# Designing a minibinder against NADH-quinone oxidoreductase subunit C

A surface that mixes oily and charged side chains poses a chemical problem: a binder must cover the nonpolar atoms without stripping water from charges it cannot pair. This site on NADH-quinone oxidoreductase subunit C, from Chloroflexota, was such a surface. All structures here were modelled, and every gain, loss or tie was estimated by computation rather than measured.

Target sequence: MSDLKVVPDPKKILIEQFGDKIQIQEFRGELTVVVDADDLLAVAQYCRDFPELDYNYLSDITAVDYYPQEPRFSVNIQLYSLRKGRRLRLRVMWSDGDPDLPSMTALWPSANWFEREVYDMFGIPFDGHPDLRRIMMPEDWDGHPLRKDYPLGYETVQFSFNYDEINQHKPYAKK

Starting binder, 63 residues: SDELDRLYDEMMLRIIRYLGRQIALLADEGDEERADEAFELRVAVKRALWAFRERRRRRLAAQ

Here is the predicted structure of the unmutated complex.
Amino acid sequence: MSDLKVVPDPKKILIEQFGDKIQIQEFRGELTVVVDADDLLAVAQYCRDFPELDYNYLSDITAVDYYPQEPRFSVNIQLYSLRKGRRLRLRVMWSDGDPDLPSMTALWPSANWFEREVYDMFGIPFDGHPDLRRIMMPEDWDGHPLRKDYPLGYETVQFSFNYDEINQHKPYAKK
Amino acid sequence: SDELDRLYDEMMLRIIRYLGRQIALLADEGDEERADEAFELRVAVKRALWAFRERRRRRLAAQ
């Protein structure tokens, strides 16, 4: 009878392969791997291709703007292994002036859509994306609406993501 | 109520995550048309959730 307690732990696999190039964070069963941009593609490819990991789907890419902190943005890549029934988040920090992040489109076709969303909303570029153009805002739109320093008074009909911040700053002027 | 607000938020997040997985599956199959449709639907659900969270934040700030 085989020893059933020998189910490989993704974080042990990743630590063994990458060592101090990654940092592991775990919260409520959510595994996050923090990695520098220079190592992101290698780590991502290993997550997809190593048989005991087998993260064969990318289901989201999001960003968080920490303005005025530096590094300013985190980019969060949500990976899923259908066969293993597990999720993994890759996290990379980025700021204006950094080299473009590597595109995940060579590894997961769905990255095409999510990288365009992040680019459109935050202005974060992805090197190697086949057609990195706006997907939500008009092509000639000035600026990136989910940036925290996005100018007041800029509105689009379809997107009012910063509406509460505008209104919260205005009501105190009445007194 | 707070419980109804929490259930709505959780349900919308589950729909958003489900659609993300559908985009991944459809893109892997090369079905770009359906992946586009799923992405657009996901954007619409995200907008509805943001609008709901904005309205809730305003209600709580007015108390």

The binder began with its first helix against target Tyr57 and a helical patch comprising Pro109, Ser110, Trp113 and Phe114. Its second helix ran past target Trp113 toward the acidic Asp60 and Glu117 and the nonpolar loop residues Ile135 and Met136. Each variant was built on the best design so far and compared with it, and all mutations were in the binder.

## 1. Ile23Leu

Ile23Leu left the modelled interaction about as strong as before. In the first helix, isoleucine had rested against target Phe114, while leucine also reached Trp113 as the binder shifted. The two similarly sized hydrocarbons apparently suited this aromatic surface equally, and the starting design stayed.

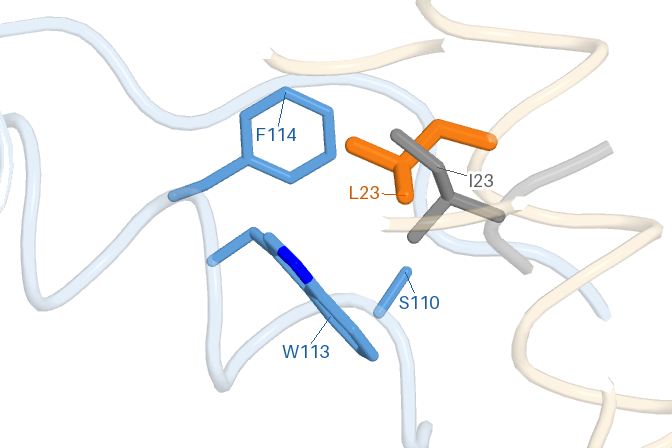
Ile23Leu beside target Ser110, Trp113 and Phe114, with the old side chain gray, the new one orange and target residues blue. Only one of the repeated predictions is pictured each time, with dashes for its possible hydrogen bonds; the discussion ignores those that don't recur across predictions.

## 2. Ala24Phe + Ala27Val

With Ala24Phe + Ala27Val, the design was expected to be a far weaker binder. Binder Ala24 had touched target Tyr57, and Ala27 had nestled against Pro109, Ser110 and Trp113. The variant could not be placed reliably on the target. Extra bulk may have held the first helix away, though either mutation could have been responsible. Both were dropped.

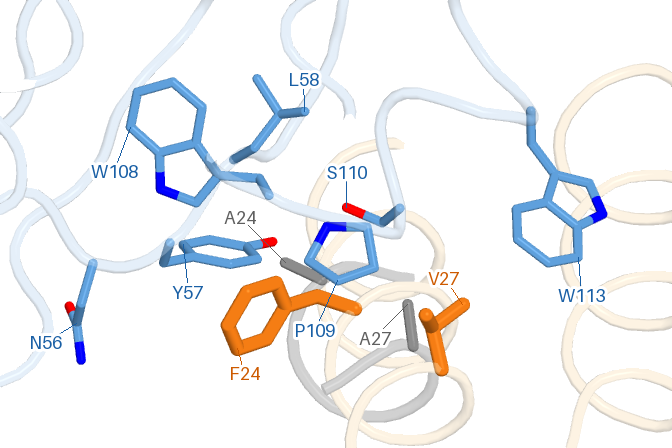
Ala24Phe + Ala27Val among target residues including Tyr57, Pro109, Ser110 and Trp113.

## 3. Ala27Arg + Trp50Val + Arg58Lys

Ala27Arg + Trp50Val + Arg58Lys was expected neither to help nor to hurt, and was not kept. The binder docked differently, with its Arg27 leaving the alanine's patch and only grazing the target's Phe27. Binder positions 50 and 58, in the second helix, made no consistent contact before or after. The tie therefore did not show that arginine fitted the original site.

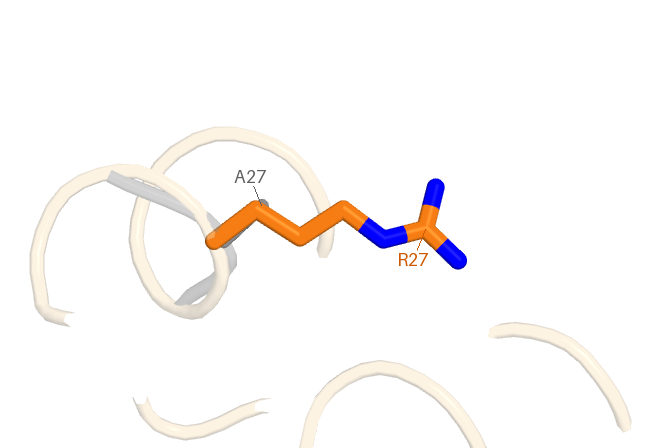
Ala27Arg, with the old binder laid onto the new pose and no target residue near enough to draw.

## 4. Asp28Asn

Asp28Asn made the modelled interaction stronger. Like the aspartate, the asparagine lay against target Tyr57, but it added a hydrogen bond to the backbone of target Asn56. An amide can donate hydrogen bonds where a carboxylate cannot, and costs less to remove from water, which plausibly explained the gain. This became the best design so far.

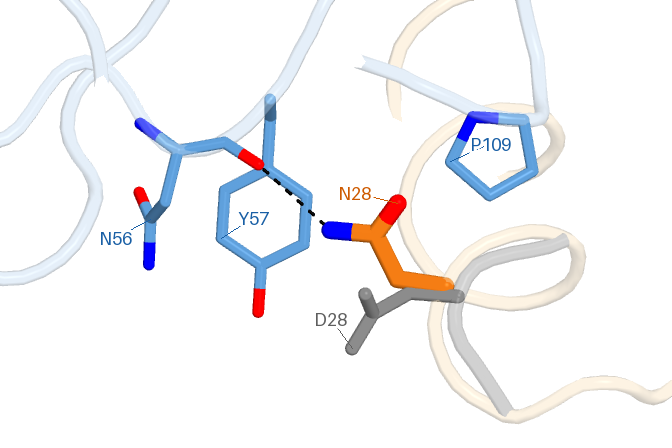
Asp28Asn near target Asn56, Tyr57 and Pro109.

## 5. Ala27Phe

On its own, Ala27Phe was expected to hurt binding severely. The alanine's methyl group had fitted against target Pro109, Ser110 and Trp113, whereas with phenylalanine no dependable binding arrangement emerged. A ring might seem a natural partner for tryptophan, but there was probably too little room at the helix's existing distance from the target. Alanine stayed.

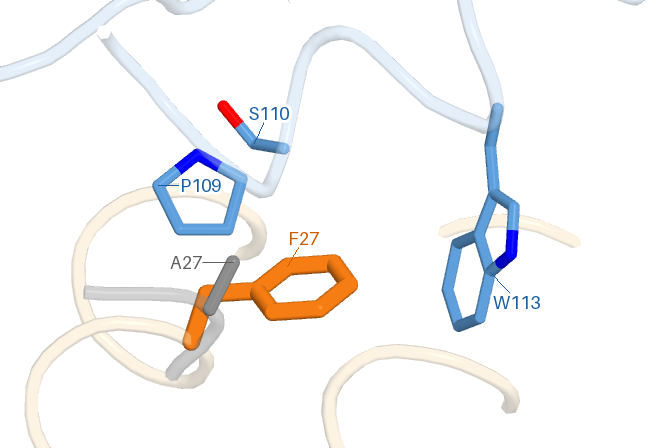
Ala27Phe beside target Pro109, Ser110 and Trp113.

## 6. Glu32Ile + Ala35Ile

The Glu32Ile + Ala35Ile variant was expected to be a weaker binder and was set aside. Both second-helix positions touched target Trp113 before and after. However, binder Ala27 and Asp36 lost their packing against that ring, while Arg42 gained contact with target Phe114. The branched isoleucines may have displaced their neighbours instead of adding to the fit.

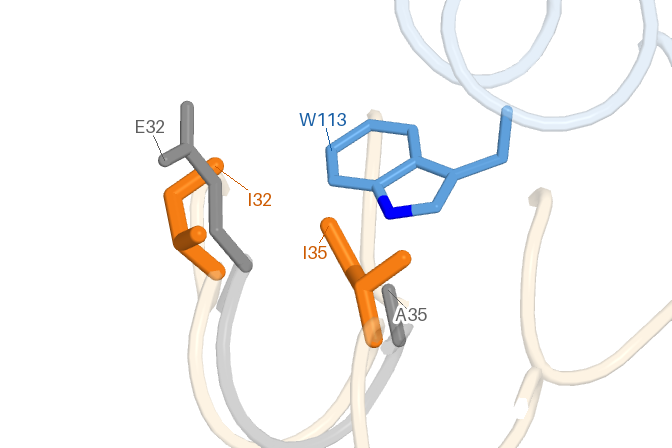
Glu32Ile + Ala35Ile around target Trp113.

## 7. Ala27Ile + Phe39Val + Arg42His

After Ala27Ile + Phe39Val + Arg42His, the modelled interaction got much weaker. Binder Ile27 kept the alanine's partners, but the binder shifted. Val39 touched only target Trp113, whereas phenylalanine had also reached Glu117 and Ile135. His42 met target Phe114 and hydrogen-bonded to Glu117, replacing arginine's salt bridges to Asp60 and Glu117.

Binder Ala35 and Asp36 also left target Trp113, although Val43 and Lys46 gained packing farther along. Losing the charge pairs was probably costly, but no single mutation could be blamed, and none was kept.

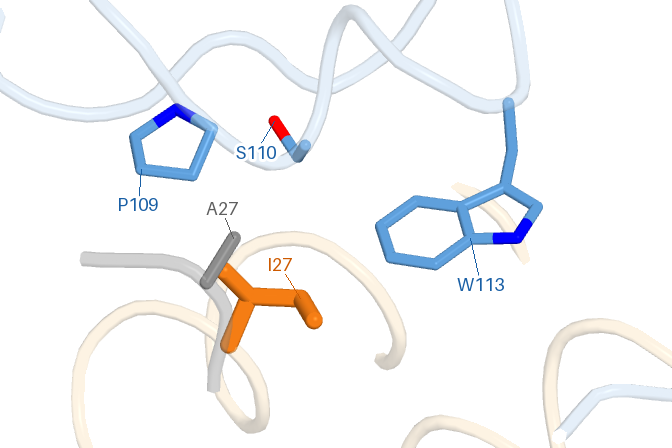
Ala27Ile beside target Pro109, Ser110 and Trp113.

## 8. Ala27Phe + Glu32Lys + Asp36Glu

Ala27Phe + Glu32Lys + Asp36Glu was expected to hurt greatly. This time the phenylalanine reached target Pro109, Ser110 and Trp113, with the binder displaced. Binder Lys32 only brushed Trp113, and Glu36 touched it without aspartate's hydrogen bond. Binder Arg42 picked up target Phe114, but Asn28 lost its bond to the target backbone and Arg17 approached the like-charged target Arg87. Accommodating the ring may have strained the surrounding interface, and the variant was discarded.

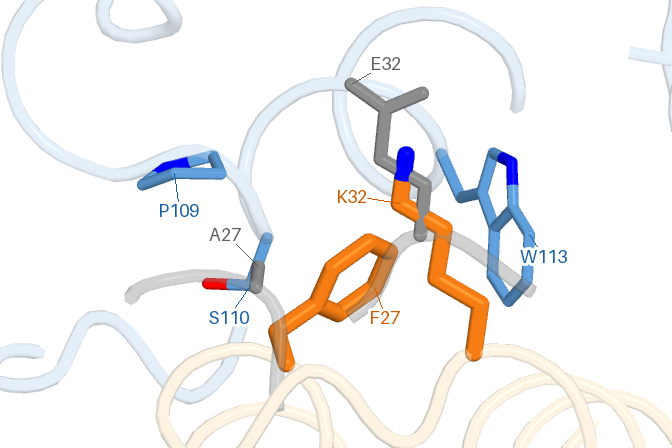
Ala27Phe + Glu32Lys near target Pro109, Ser110 and Trp113.

## 9. Val43Met

With Val43Met, the strength of the modelled interaction barely moved. Midway along the second helix, valine had touched target Met136, while the longer methionine lay against Glu117 in a shifted arrangement. One contact seemed simply to substitute for another, and valine was retained.

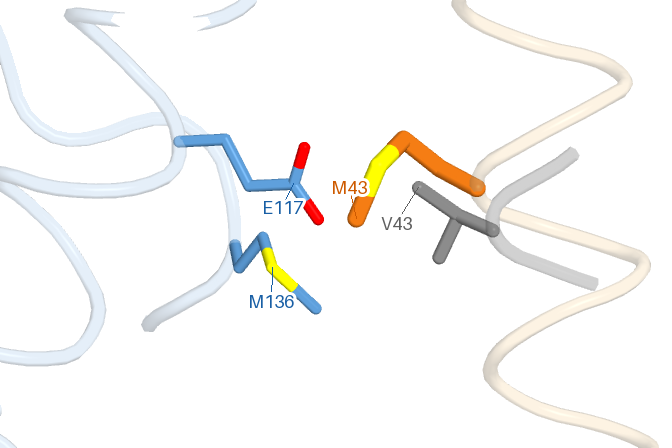
Val43Met near target Glu117 and Met136.

## 10. Ala27Asp + Arg47Lys + Glu54Arg

Ala27Asp + Arg47Lys + Glu54Arg gave what was expected to be a much weaker binder, and was dropped. Binder Arg47 had touched target Phe161, and Glu54 had lacked a regular partner. The variant had no trustworthy placement, so its contacts could not be read. Putting a carboxylate into Ala27's close fit against target Pro109 and Trp113 was a plausible cause, though it was not tested alone.

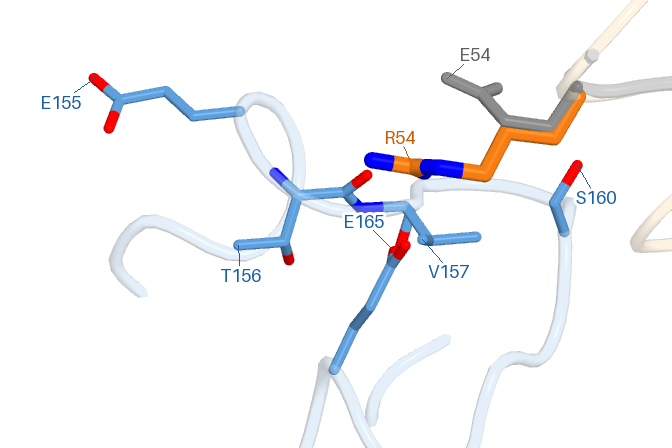
Glu54Arg, with the variant laid onto the earlier design's pose, near target Glu155, Thr156, Val157, Ser160 and Glu165.

## 11. Glu40Leu

Glu40Leu was expected to make little difference. The binder shifted, but neither side chain at this second-helix position held a lasting contact with the target. With nothing to cover, the leucine presumably offered no hydrophobic benefit, and it was not adopted here.

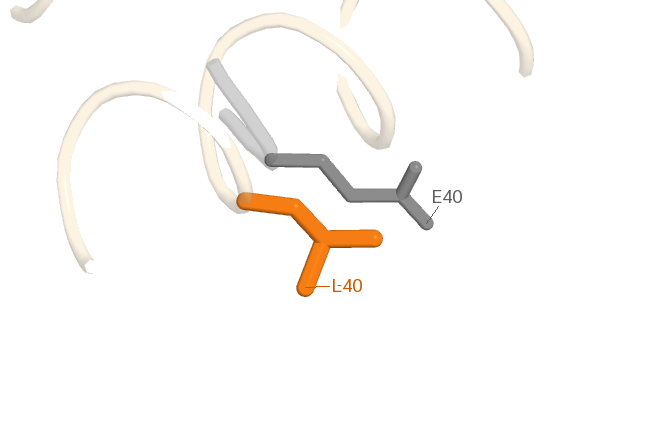
Glu40Leu, with no target residue close enough to draw.

## 12. Asn28Leu + Ala35Asn + Arg47Phe

Under Asn28Leu + Ala35Asn + Arg47Phe, the modelled interaction got far weaker, and no credible complex formed. Leucine could not supply binder Asn28's hydrogen bond to the target Asn56 backbone. Position 35 became polar where alanine had touched target Trp113, and position 47, previously against target Phe161, lost its charge. Any of these could have mattered, and all were discarded.

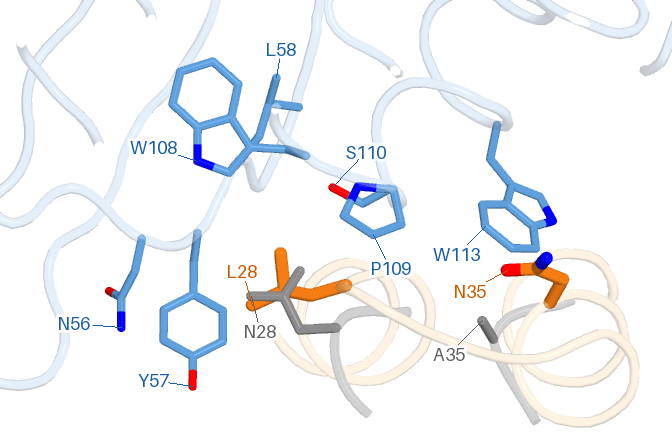
Asn28Leu + Ala35Asn, with the variant laid onto the earlier design's pose, near target residues including Asn56, Tyr57 and Trp113.

## 13. Asp36Tyr

Asp36Tyr was expected to be an equally strong binder, or nearly so. Tyrosine still lay against target Trp113 but gave up the aspartate's hydrogen bond. As the binder moved, its Ile23 gained contact with that ring and Ala27 lost it. Aromatic packing may have offset the missing bond, and aspartate stayed.

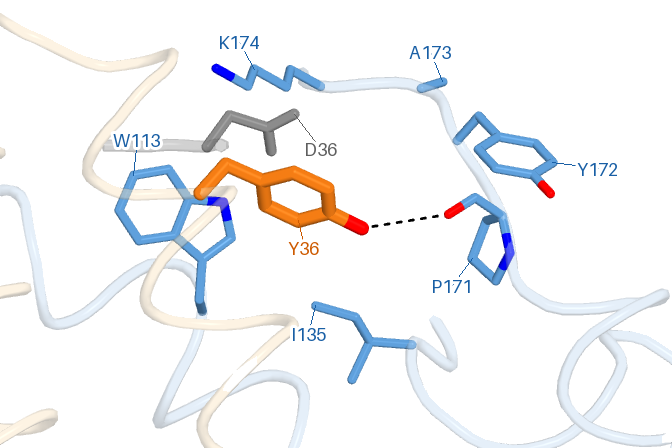
Asp36Tyr near target Trp113, Ile135 and the stretch from Pro171 to Lys174.

## 14. Phe39Leu + Glu54Arg

Phe39Leu + Glu54Arg was expected to help, and became the best design so far. The binder took up a different orientation. Its Leu39 kept phenylalanine's contacts with target Trp113, Glu117 and Ile135 and added Arg116. Where glutamate had lacked a partner, Arg54 lay against target Tyr150 and Leu152 and hydrogen-bonded to the Tyr150 backbone.

Arginine suits such a loop because its long stem can pack while its tip donates hydrogen bonds, and the smaller leucine may have let the helix settle. Their contributions could not be separated, and Glu54Arg had fared poorly with other partners in variant 10.

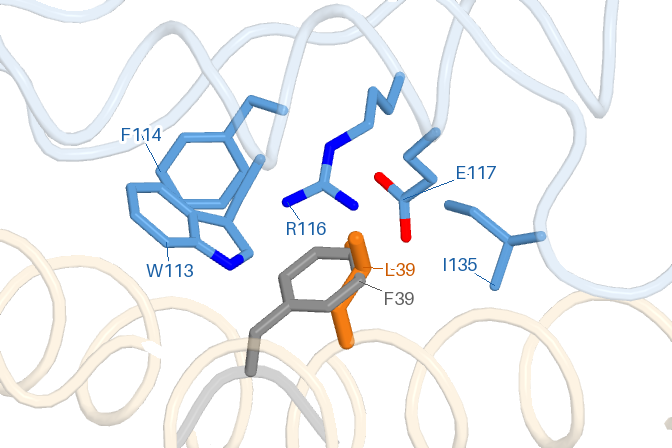
Phe39Leu among target Trp113, Phe114, Arg116, Glu117 and Ile135.

## 15. Ala35Leu + Leu39Asn

Following Ala35Leu + Leu39Asn, the modelled interaction was essentially unchanged in strength. The binder docked differently again: position 35 lost its contact with target Trp113, and Asn39 kept Trp113 but no longer reached Arg116, Glu117 or Ile135. These contacts did not explain the tie, and neither mutation was carried forward.

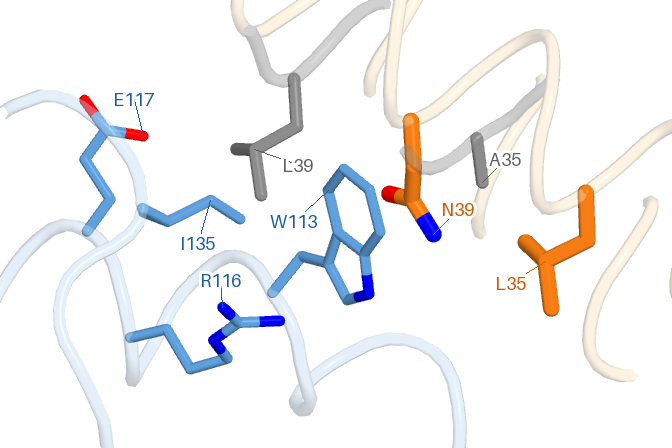
Ala35Leu + Leu39Asn near target Trp113, Arg116, Glu117 and Ile135.

## 16. Glu40Leu + Ala44Gln + Ala51Val

With Glu40Leu + Ala44Gln + Ala51Val, the design was expected to be a stronger binder, and all three were kept. Binder Glu40 had by now come against target Met136, and leucine covered Ile135 as well. Gln44, like alanine, only skimmed Met136. Position 51 went from grazing target Glu155 to resting on Leu152.

As the binder shifted, its Arg47 exchanged target Met121, Met137 and Phe159 for Met136, Tyr150 and a hydrogen bond to the Pro145 backbone. Unlike in variant 11, Leu40 had a nonpolar surface within reach, which may have helped, although the gain belonged to the three mutations together.

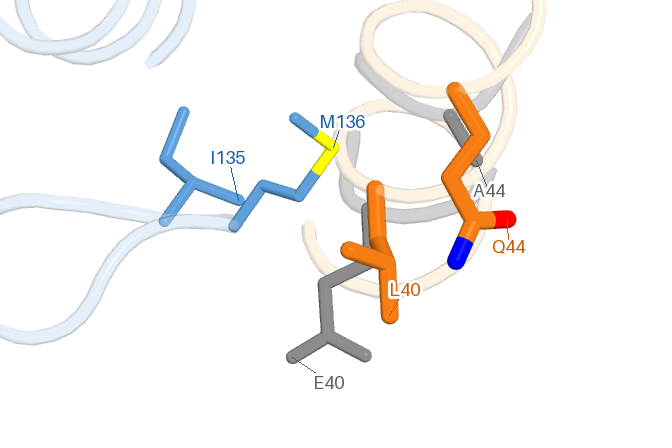
Glu40Leu + Ala44Gln beside target Ile135 and Met136.

## The resulting design

The best design overall carried Asp28Asn + Phe39Leu + Glu40Leu + Ala44Gln + Ala51Val + Glu54Arg. It was expected to be a far stronger binder than the starting design, and its interface was predicted with confidence.

Final sequence: SDELDRLYDEMMLRIIRYLGRQIALLANEGDEERADEALLLRVQVKRALWVFRRRRRRRLAAQ

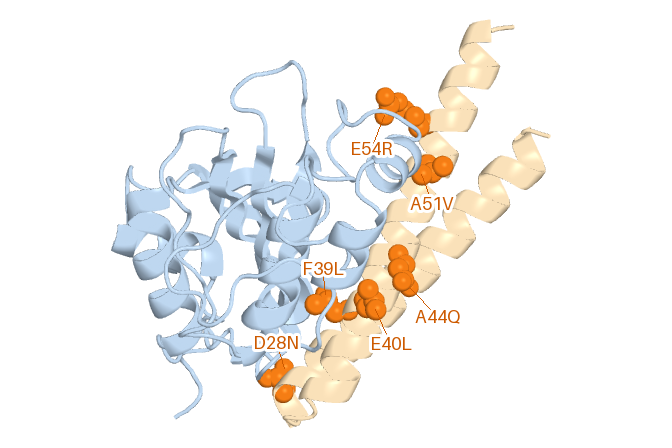
The whole final complex, with the target pale blue, the binder pale orange and side chains that differ from the start as orange spheres.

## What this target wants from a binder

Around target Trp113 and Phe114, the predictions favored close packing by binder Ile23, Ala24, Ala27, Glu32 and Ala35, with Asp36 hydrogen-bonding to Trp113 and pairing with Arg116. Beside target Tyr57, they preferred a neutral amide at binder position 28, although its backbone hydrogen bond was not evident in the final model.

Along the second helix, they favored aliphatic side chains at binder positions 39, 40 and 43, facing the patch around target Ile135 and Met136. Positive charges complemented the acids: binder Arg42 paired with target Asp60 and Glu117, Lys46 with Glu117, and Arg47 with Glu155. The target loop from Pro145 to Leu152 offered backbone hydrogen bonds to binder Arg47, Trp50 and Arg54, while Val51, Arg55 and Arg58 helped cover Leu152. Many of these residues were never varied individually.

The predictions argued most clearly against enlarging binder Ala27: every replacement came with a large predicted loss, except one in which the binder docked differently. They also discouraged paired isoleucines at positions 32 and 35. Added hydrophobic bulk was favored only in a design where it reached nonpolar target surface.